Side-chain replacements in a minibinder against an MJ1316 domain

This site asks a binder to cover exposed aromatic and aliphatic side chains on β-strands while also accommodating the charged and polar groups around them. Burying the former is generally favorable, whereas stripping water from the latter costs energy unless they find new partners. The target was the MJ1316 RNA cyclic group end recognition domain-containing protein from the TACK group.

Target sequence: MRKGKVRAILESMIWDARNRREDYRIIFRDRGMPNDVSEVRGDEIEVRSDRIVLRDGREIPHHRIIAIWRGNELLYIVHER

Starting 73-residue minibinder: EEEELSEEIQKKYAKIMNAAFRQMDRAEEIARRNGSPEVKRRVRRFVRRVLRAAYRKAEEVVEEELEEEEEEQ

Here is the predicted structure of the unmutated complex.
């Protein structure tokens, strides 16, 4: 269940005082060519129930998120065929 | 998420991506400390190229490992 896991991780980033938002890297599919991915940091986004909002106003649904890191620790990864 | 990858495969993926992140972080540090607007633009382009290249390599490794596992079963 992709949505549930991503949502839980992002909620933990927001609500667990031990987590620093600036340590998170969120990798998502950006539009364009295959393998066109982009990165944002946890302190550069607003988290909604089913999407994140970037500083430039773009909204990225949780299902476009392909990986989440905290420091060097991989918290989430999806592999799509 | 389509499928959760095995811990071993995730470690291989993470090794590739963490090496790229270190390279990206070093470049961004240079831009923060001493970068004119032009240097900052060049660093942003470099960082994107490093990220895309690392992701492509990591995905290729994951695909090869998954195909080998499926063929062995």
């Amino acid at each position: 269940m992709r949505k549930g896991k991503v949502r839980a991780i992002l909620e933990s980033m927001i609500w667990d005082a031990r987590n620093r938002r600036e340590d998170y890297r969120i990798i998502f599919r950006d539009r364009g060519m295959p393998n066109d991915v982009s990165e944002v940091r946890g302190d550069e986004i607003e988290v909604r129930s089913d999407r994140i909002v970037l500083r430039d106003g773009r909204e990225i649904p949780h299902h476009r998120i392909i990986a989440i890191w905290r420091g060097n620790e991989l918290l989430y990864i999806v592999h799509e065929r | 998420e389509e499928e959760e990858l095995s811990e071993e495969i995730q470690k291989k993926y993470a090794k590739i991506m963490n090496a790229a992140f270190r390279q990206m972080d070093r470049a961004e540090e240079i831009a923060r400390r001493n970068g004119s607007p032009e240097v900052k633009r060049r660093v942003r382009r470099f960082v994107r190229r490093v990220l895309r290249a690392a992701y492509r390599k990591a995905e290729e490794v994951v695909e090869e490992e998954l195909e080998e596992e499926e063929e062995e079963q």

All structures were computer models, and every effect on binding was predicted from them rather than measured.

The binder began with a loop followed by two helices. The first helix gathered Y13, A14, M17, N18 and F21 around target W69, while the second ran from target V37 to H79. Each candidate was built on the best design so far, called the parent, and compared with it.

Candidate 1. R52Q replaced a second-helix arginine that formed a salt bridge with target D36. The predicted interaction benefited, and this became the parent. Q52 hydrogen-bonded to target D36 and the backbone of V37, and binder E2 gained contact with target V78. The shorter amide probably suited this spot because it could engage both the loop and the adjoining strand.

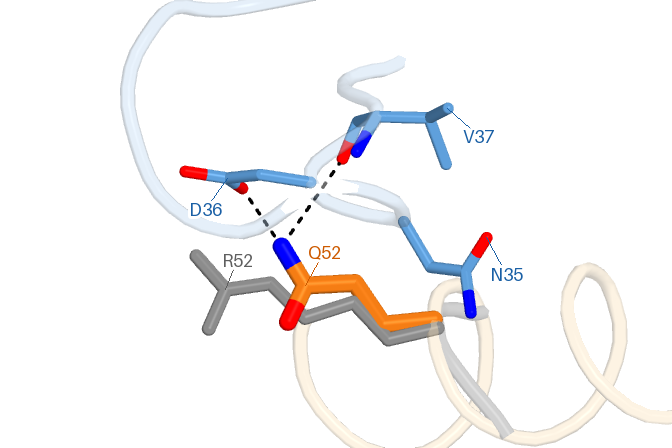
R52Q is shown with the old side chain in gray, the new one in orange, and target N35, D36 and V37 in blue. These views use one predicted model apiece and draw its polar contacts as dashes; the discussion ignores those that don't recur across predictions.

Candidate 2. L51I+Q52E changed that glutamine and the neighboring leucine, which rested on target V37, S38 and E39. Placed in the parent, the pair shifted predicted binding very unfavorably and was dropped. No reliable pose emerged. Glutamate may have been repelled by target D36, or the β-branched isoleucine may have fitted poorly.

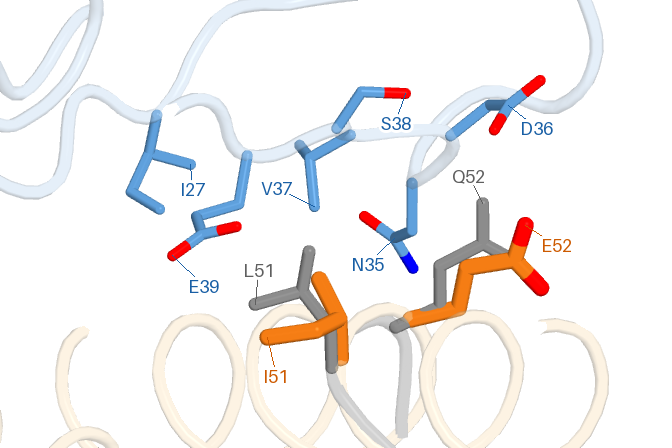
L51I+Q52E is shown near target D36, V37, S38 and E39.

Candidate 3. R48H+L66I+E67D altered the second helix, where R48 hydrogen-bonded to target S38, L66 grazed target H79 and E67 had no stable partner. With these applied, binding was predicted to fall sharply, so the parent stayed. The complex could not be modelled with confidence. Losing arginine's reach was one possible cause.

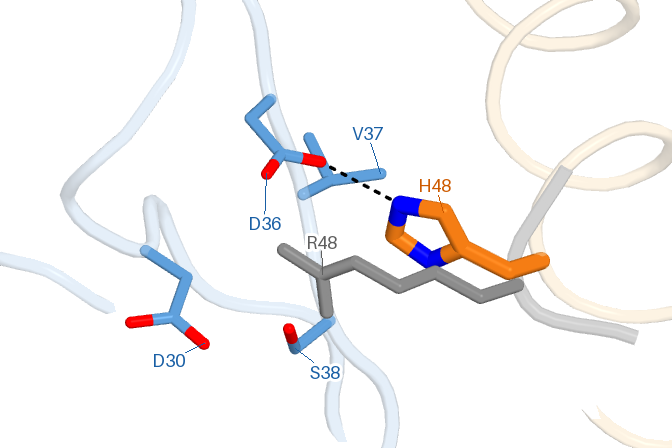
R48H is shown with target D30, D36, V37 and S38.

Candidate 4. E63D shortened a second-helix glutamate that only brushed target H79 in the parent. With it, computed binding weakened, and the candidate was set aside. D63 did hydrogen-bond to target H79, so the contacts did not explain the loss.

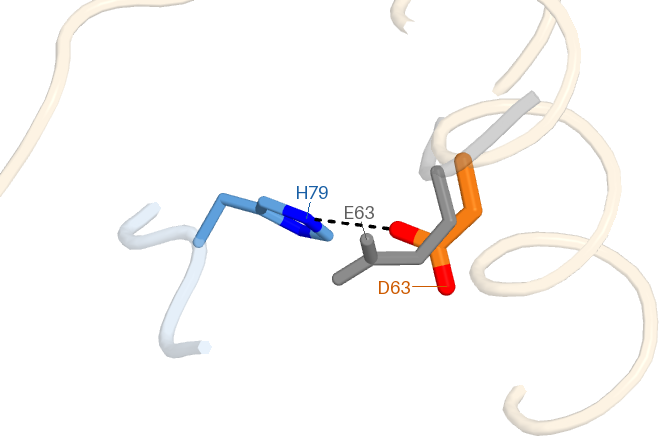
E63D is shown beside target H79.

Candidate 5. A14I+F21D+R56Q replaced an alanine against target W69, a phenylalanine spanning target R25, I27 and W69, and a second-helix arginine against target N35. The combination was predicted to reduce affinity greatly and was rejected. No dependable pose was found. Putting a carboxylate where an aromatic ring had covered nonpolar surface was a plausible liability, though it was not tested alone.

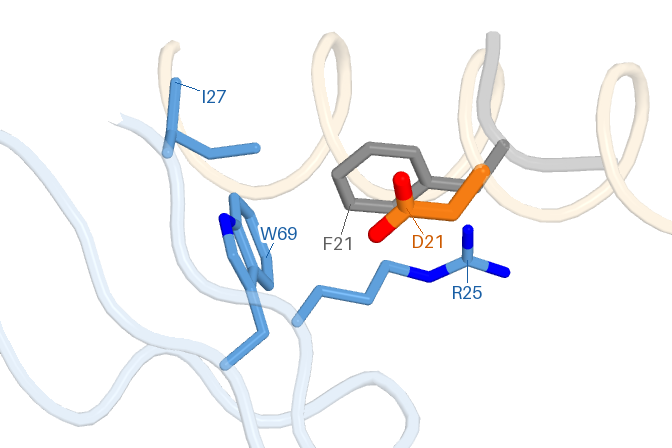
F21D is shown facing target R25, I27 and W69.

Candidate 6. E3V+E63D combined the same aspartate with a replacement in the N-terminal loop; both glutamates had made only glancing contact with target H79. Computationally, this binder bound far more favorably than the parent and succeeded it. V3 lay against target R81, main-chain hydrogen bonds joined V3 to target H79 and E1 to target R81, and D63 again bonded to H79. Since E63D alone had been unfavorable, the gain pointed to valine, whose preference for extended conformations may have helped the loop pair with the target's tail.

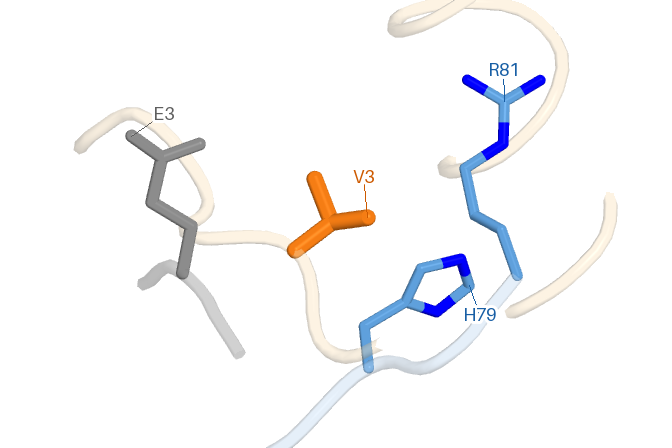
E3V is shown with target H79 and R81.

Candidate 7. E1R+A14G+D63T changed the residue paired with the backbone of target R81, the alanine on target W69 and the aspartate bonded to target H79. The modelled interaction suffered badly, and the parent was kept. There was no trustworthy pose to inspect. Glycine could have loosened the first helix, and arginine could have been repelled by target R81.

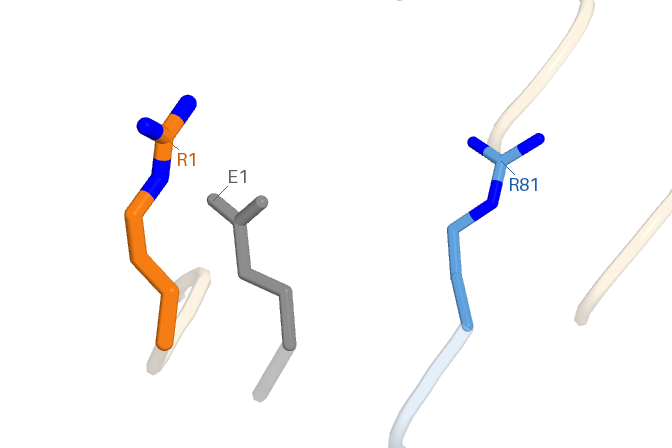
E1R is shown near target R81.

Candidate 8. F21L+M24R+Q52L replaced the ring over target R25, I27 and W69, a first-helix methionine just reaching target E39, and the glutamine bonded to target D36. In the parent, these moved predicted binding steeply downward and were discarded. Placement was uncertain, but leucine could supply neither the ring's broad face nor the amide's hydrogen bonds, and either loss may have mattered.

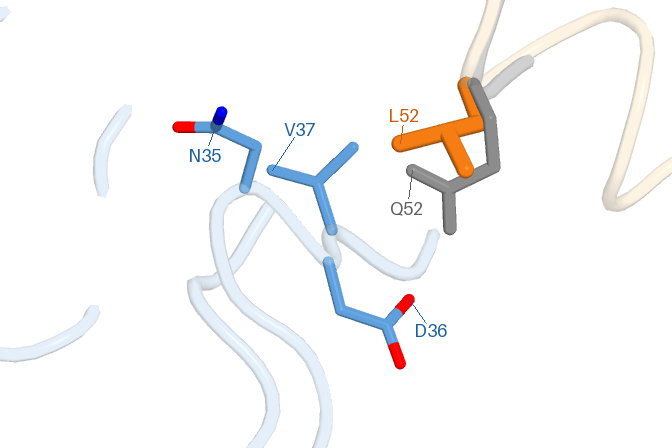
Q52L is shown with target N35, D36 and V37.

Candidate 9. D63N+E72R changed the aspartate bonded to target H79 and a glutamate near the binder's C-terminus that had no lasting contact. Binding was predicted to go up, and both were carried forward. N63 kept the hydrogen bond, binder R72 found no steady partner, and binder E2 picked up contact with target E80. A neutral amide may have been cheaper to desolvate, or the acidic helix end may have benefited from less internal repulsion.

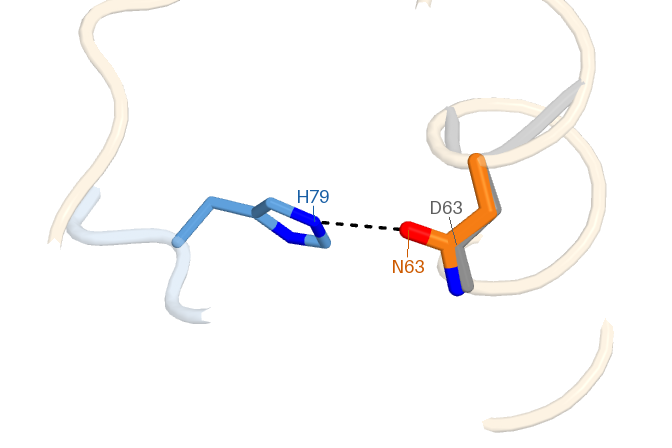
D63N is shown beside target H79.

Candidate 10. E1H replaced the first residue, whose main chain bonded to that of target R81. With histidine there, predicted binding weakened greatly, and E1 stayed. No convincing pose remained. A backbone bond alone did not explain a side-chain preference, although glutamate's charge may have helped near the target's arginine.

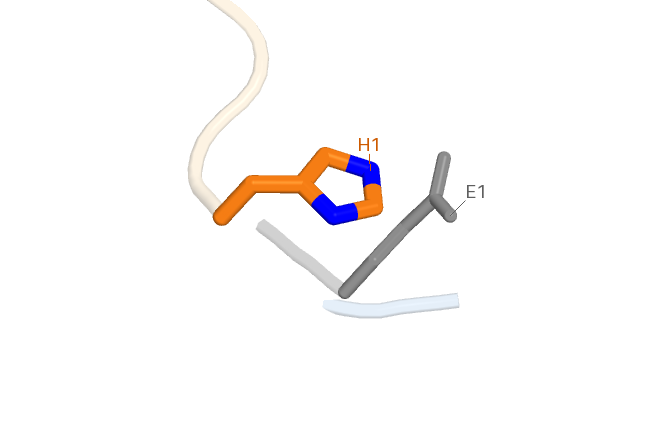
E1H is shown, with no target residue close enough to draw.

Candidate 11. M17L+L51M swapped two hydrophobic residues, the methionine on target W69 and the leucine on target V37, S38 and E39. In the calculation, the swap was strongly affinity-reducing and was not kept. The binder could not be placed reliably. Since overall composition was unchanged, side-chain shape probably mattered at one or both sites.

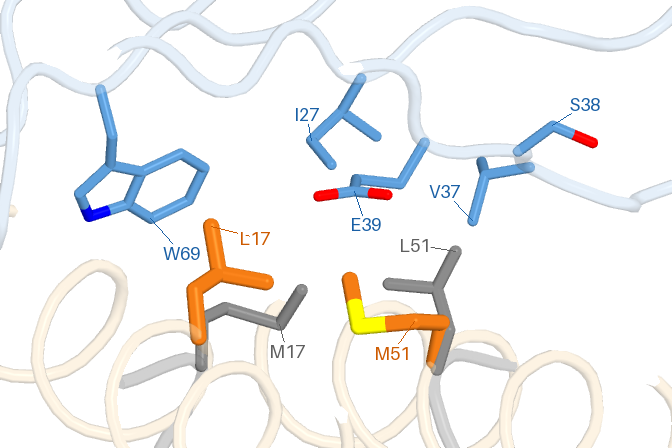
M17L+L51M is shown with target I27, V37, S38, E39 and W69.

Candidate 12. Y13E+F21Q+Y55G replaced three aromatics. Y13 had touched target W69 and I77, F21 had covered target R25, I27 and W69, and Y55 had met target V37 and I66 while hydrogen-bonding to R29. Computationally, this binder compared very unfavorably with the parent, which was retained. No credible pose emerged, probably because so much nonpolar surface was removed at once.

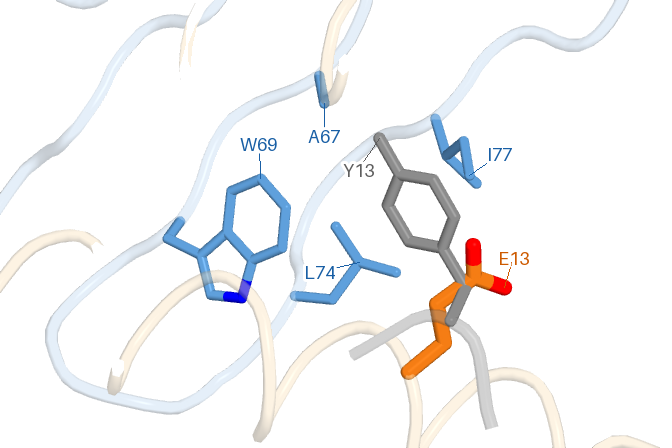
Y13E is shown with target A67, W69, L74 and I77.

Candidate 13. V3M replaced the loop valine that lay against target R81 and paired with the backbone of H79. The predicted interaction suffered heavily, so valine stayed. Although no pose could be trusted, the preference for valine over both methionine and glutamate suggested a need for compact β-branching beyond simple hydrophobicity.

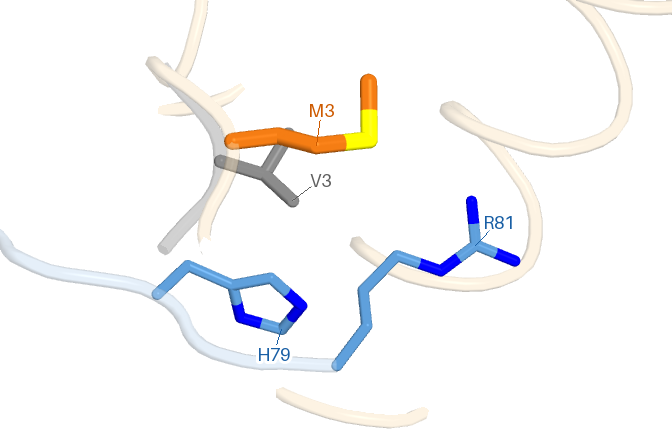
V3M is shown with target H79 and R81.

Candidate 14. Y13F+Q23R+E67D changed the tyrosine on target W69 and I77, plus a residue in each helix with no persistent target contact. Together they shifted computed binding favorably, giving a new parent. F13 kept the ring contacts, R23 remained unpartnered and D67 formed a salt bridge with target R81. Binder Q52 gained packing and a backbone hydrogen bond at target V37, while binder E2 lost touch with target E80. The bridge or the less polar ring may have helped, but neither was isolated.

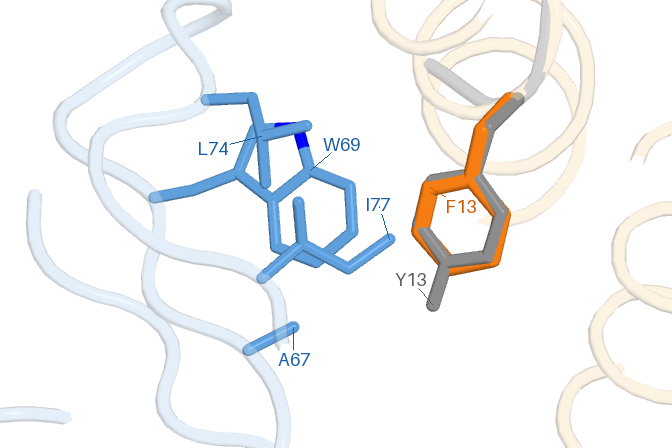
Y13F is shown with target A67, W69, L74 and I77.

Candidate 15. E1R+N18E+D25P replaced the backbone partner of target R81, an asparagine hydrogen-bonded to target W69 and the N72 backbone, and an aspartate bridging target R25 and R41. Once these were applied, predicted binding went far down, and the parent stood. The pose was unresolved. Proline may have distorted the first helix while removing its salt bridges, and glutamate lacked asparagine's hydrogen-bond donor.

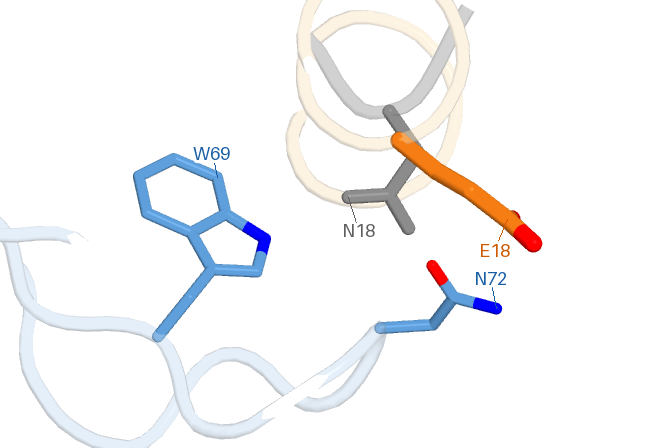
N18E is shown beside target W69 and N72.

Candidate 16. Q10W+E70Q changed a first-helix glutamine against target I77 and a second-helix glutamate salt-bridged to target R81. With this pair, modelled binding weakened severely, and neither was adopted. No confident arrangement was obtained. Crowding by the indole and loss of the charge pair were both reasonable explanations.

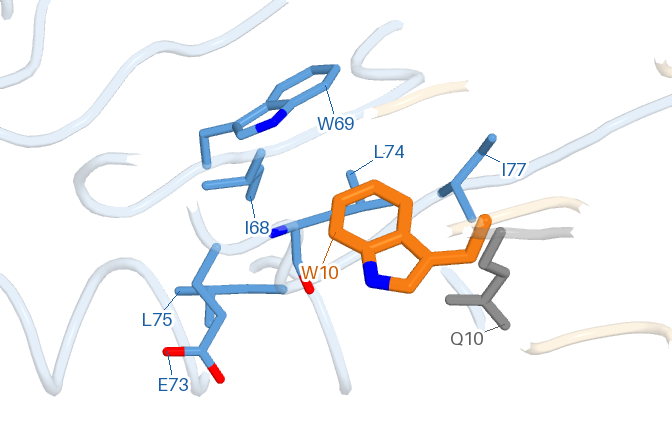
Q10W is shown near target W69, L74, L75 and I77.

Candidate 17. R48I+N63S replaced an arginine that by then only skimmed target D36 and the asparagine bonded to target H79. The pair was predicted to be strongly affinity-reducing and was dropped. The binder shifted, and neither new residue held a steady contact. Binder E2 lost its salt bridge to target R2, and binder Q52 its packing on target D36. Serine may have been too short to reach H79, though R48I could also have driven the shift.

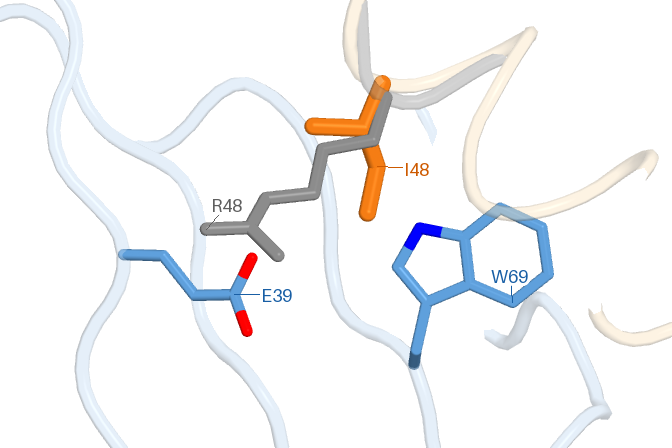
R48I is shown with target E39 and W69.

Candidate 18. M17F put a ring in place of the first-helix methionine against target W69. Computationally, it bound far less favorably than the parent and was rejected. No reliable pose was available, but a flexible, unbranched chain may have fitted the indole better than a rigid ring, which would also be consistent with the candidate containing M17L.

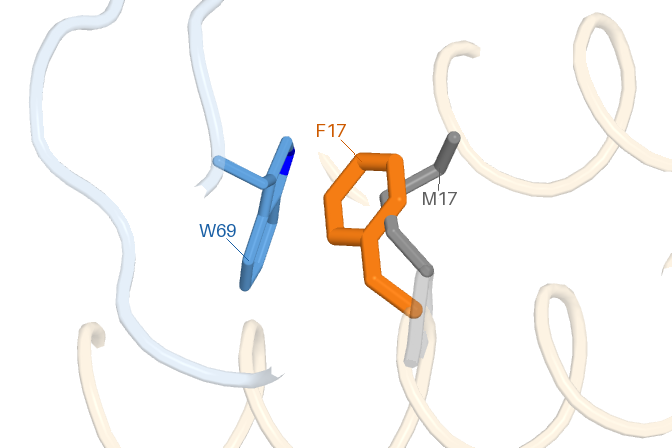
M17F is shown beside target W69.

The best design was candidate 14, predicted to bind far better than the start. It carried E3V+Y13F+Q23R+R52Q+E63N+E67D+E72R.

Final sequence: EEVELSEEIQKKFAKIMNAAFRRMDRAEEIARRNGSPEVKRRVRRFVRRVLQAAYRKAEEVVNEELDEEEERQ

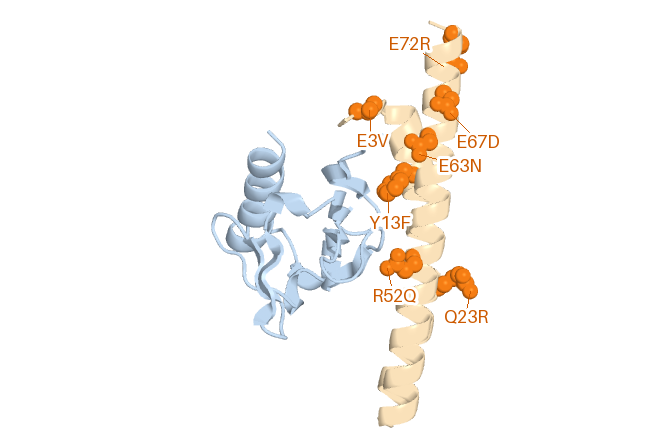
The final complex is shown with the target in pale blue, the binder in pale orange and side chains that differ from the start as orange spheres.

Overall, the predictions favored a largely hydrophobic face over the target's strands: binder F13, M17 and F21 around target W69, a small A14 beside target L74, and binder L51 and Y55 over target V37. Around it they favored matched polar groups, with the binder's N18 and Q52 amides reaching target backbone and its D25 facing target R25 and R41. Along the target's tail, they favored glutamate at binder position 1 and valine at 3 for backbone pairing, with binder N63 at target H79 and acids at binder positions 67 and 70 near target R81.

The clearest predicted things to avoid were histidine at binder position 1, methionine at 3 and phenylalanine at 17. Candidates that stripped aromatic rings, removed the salt-bridging acids or put glycine or proline in a helix also fared poorly in the models, although those replacements came in groups and their individual costs remained unknown.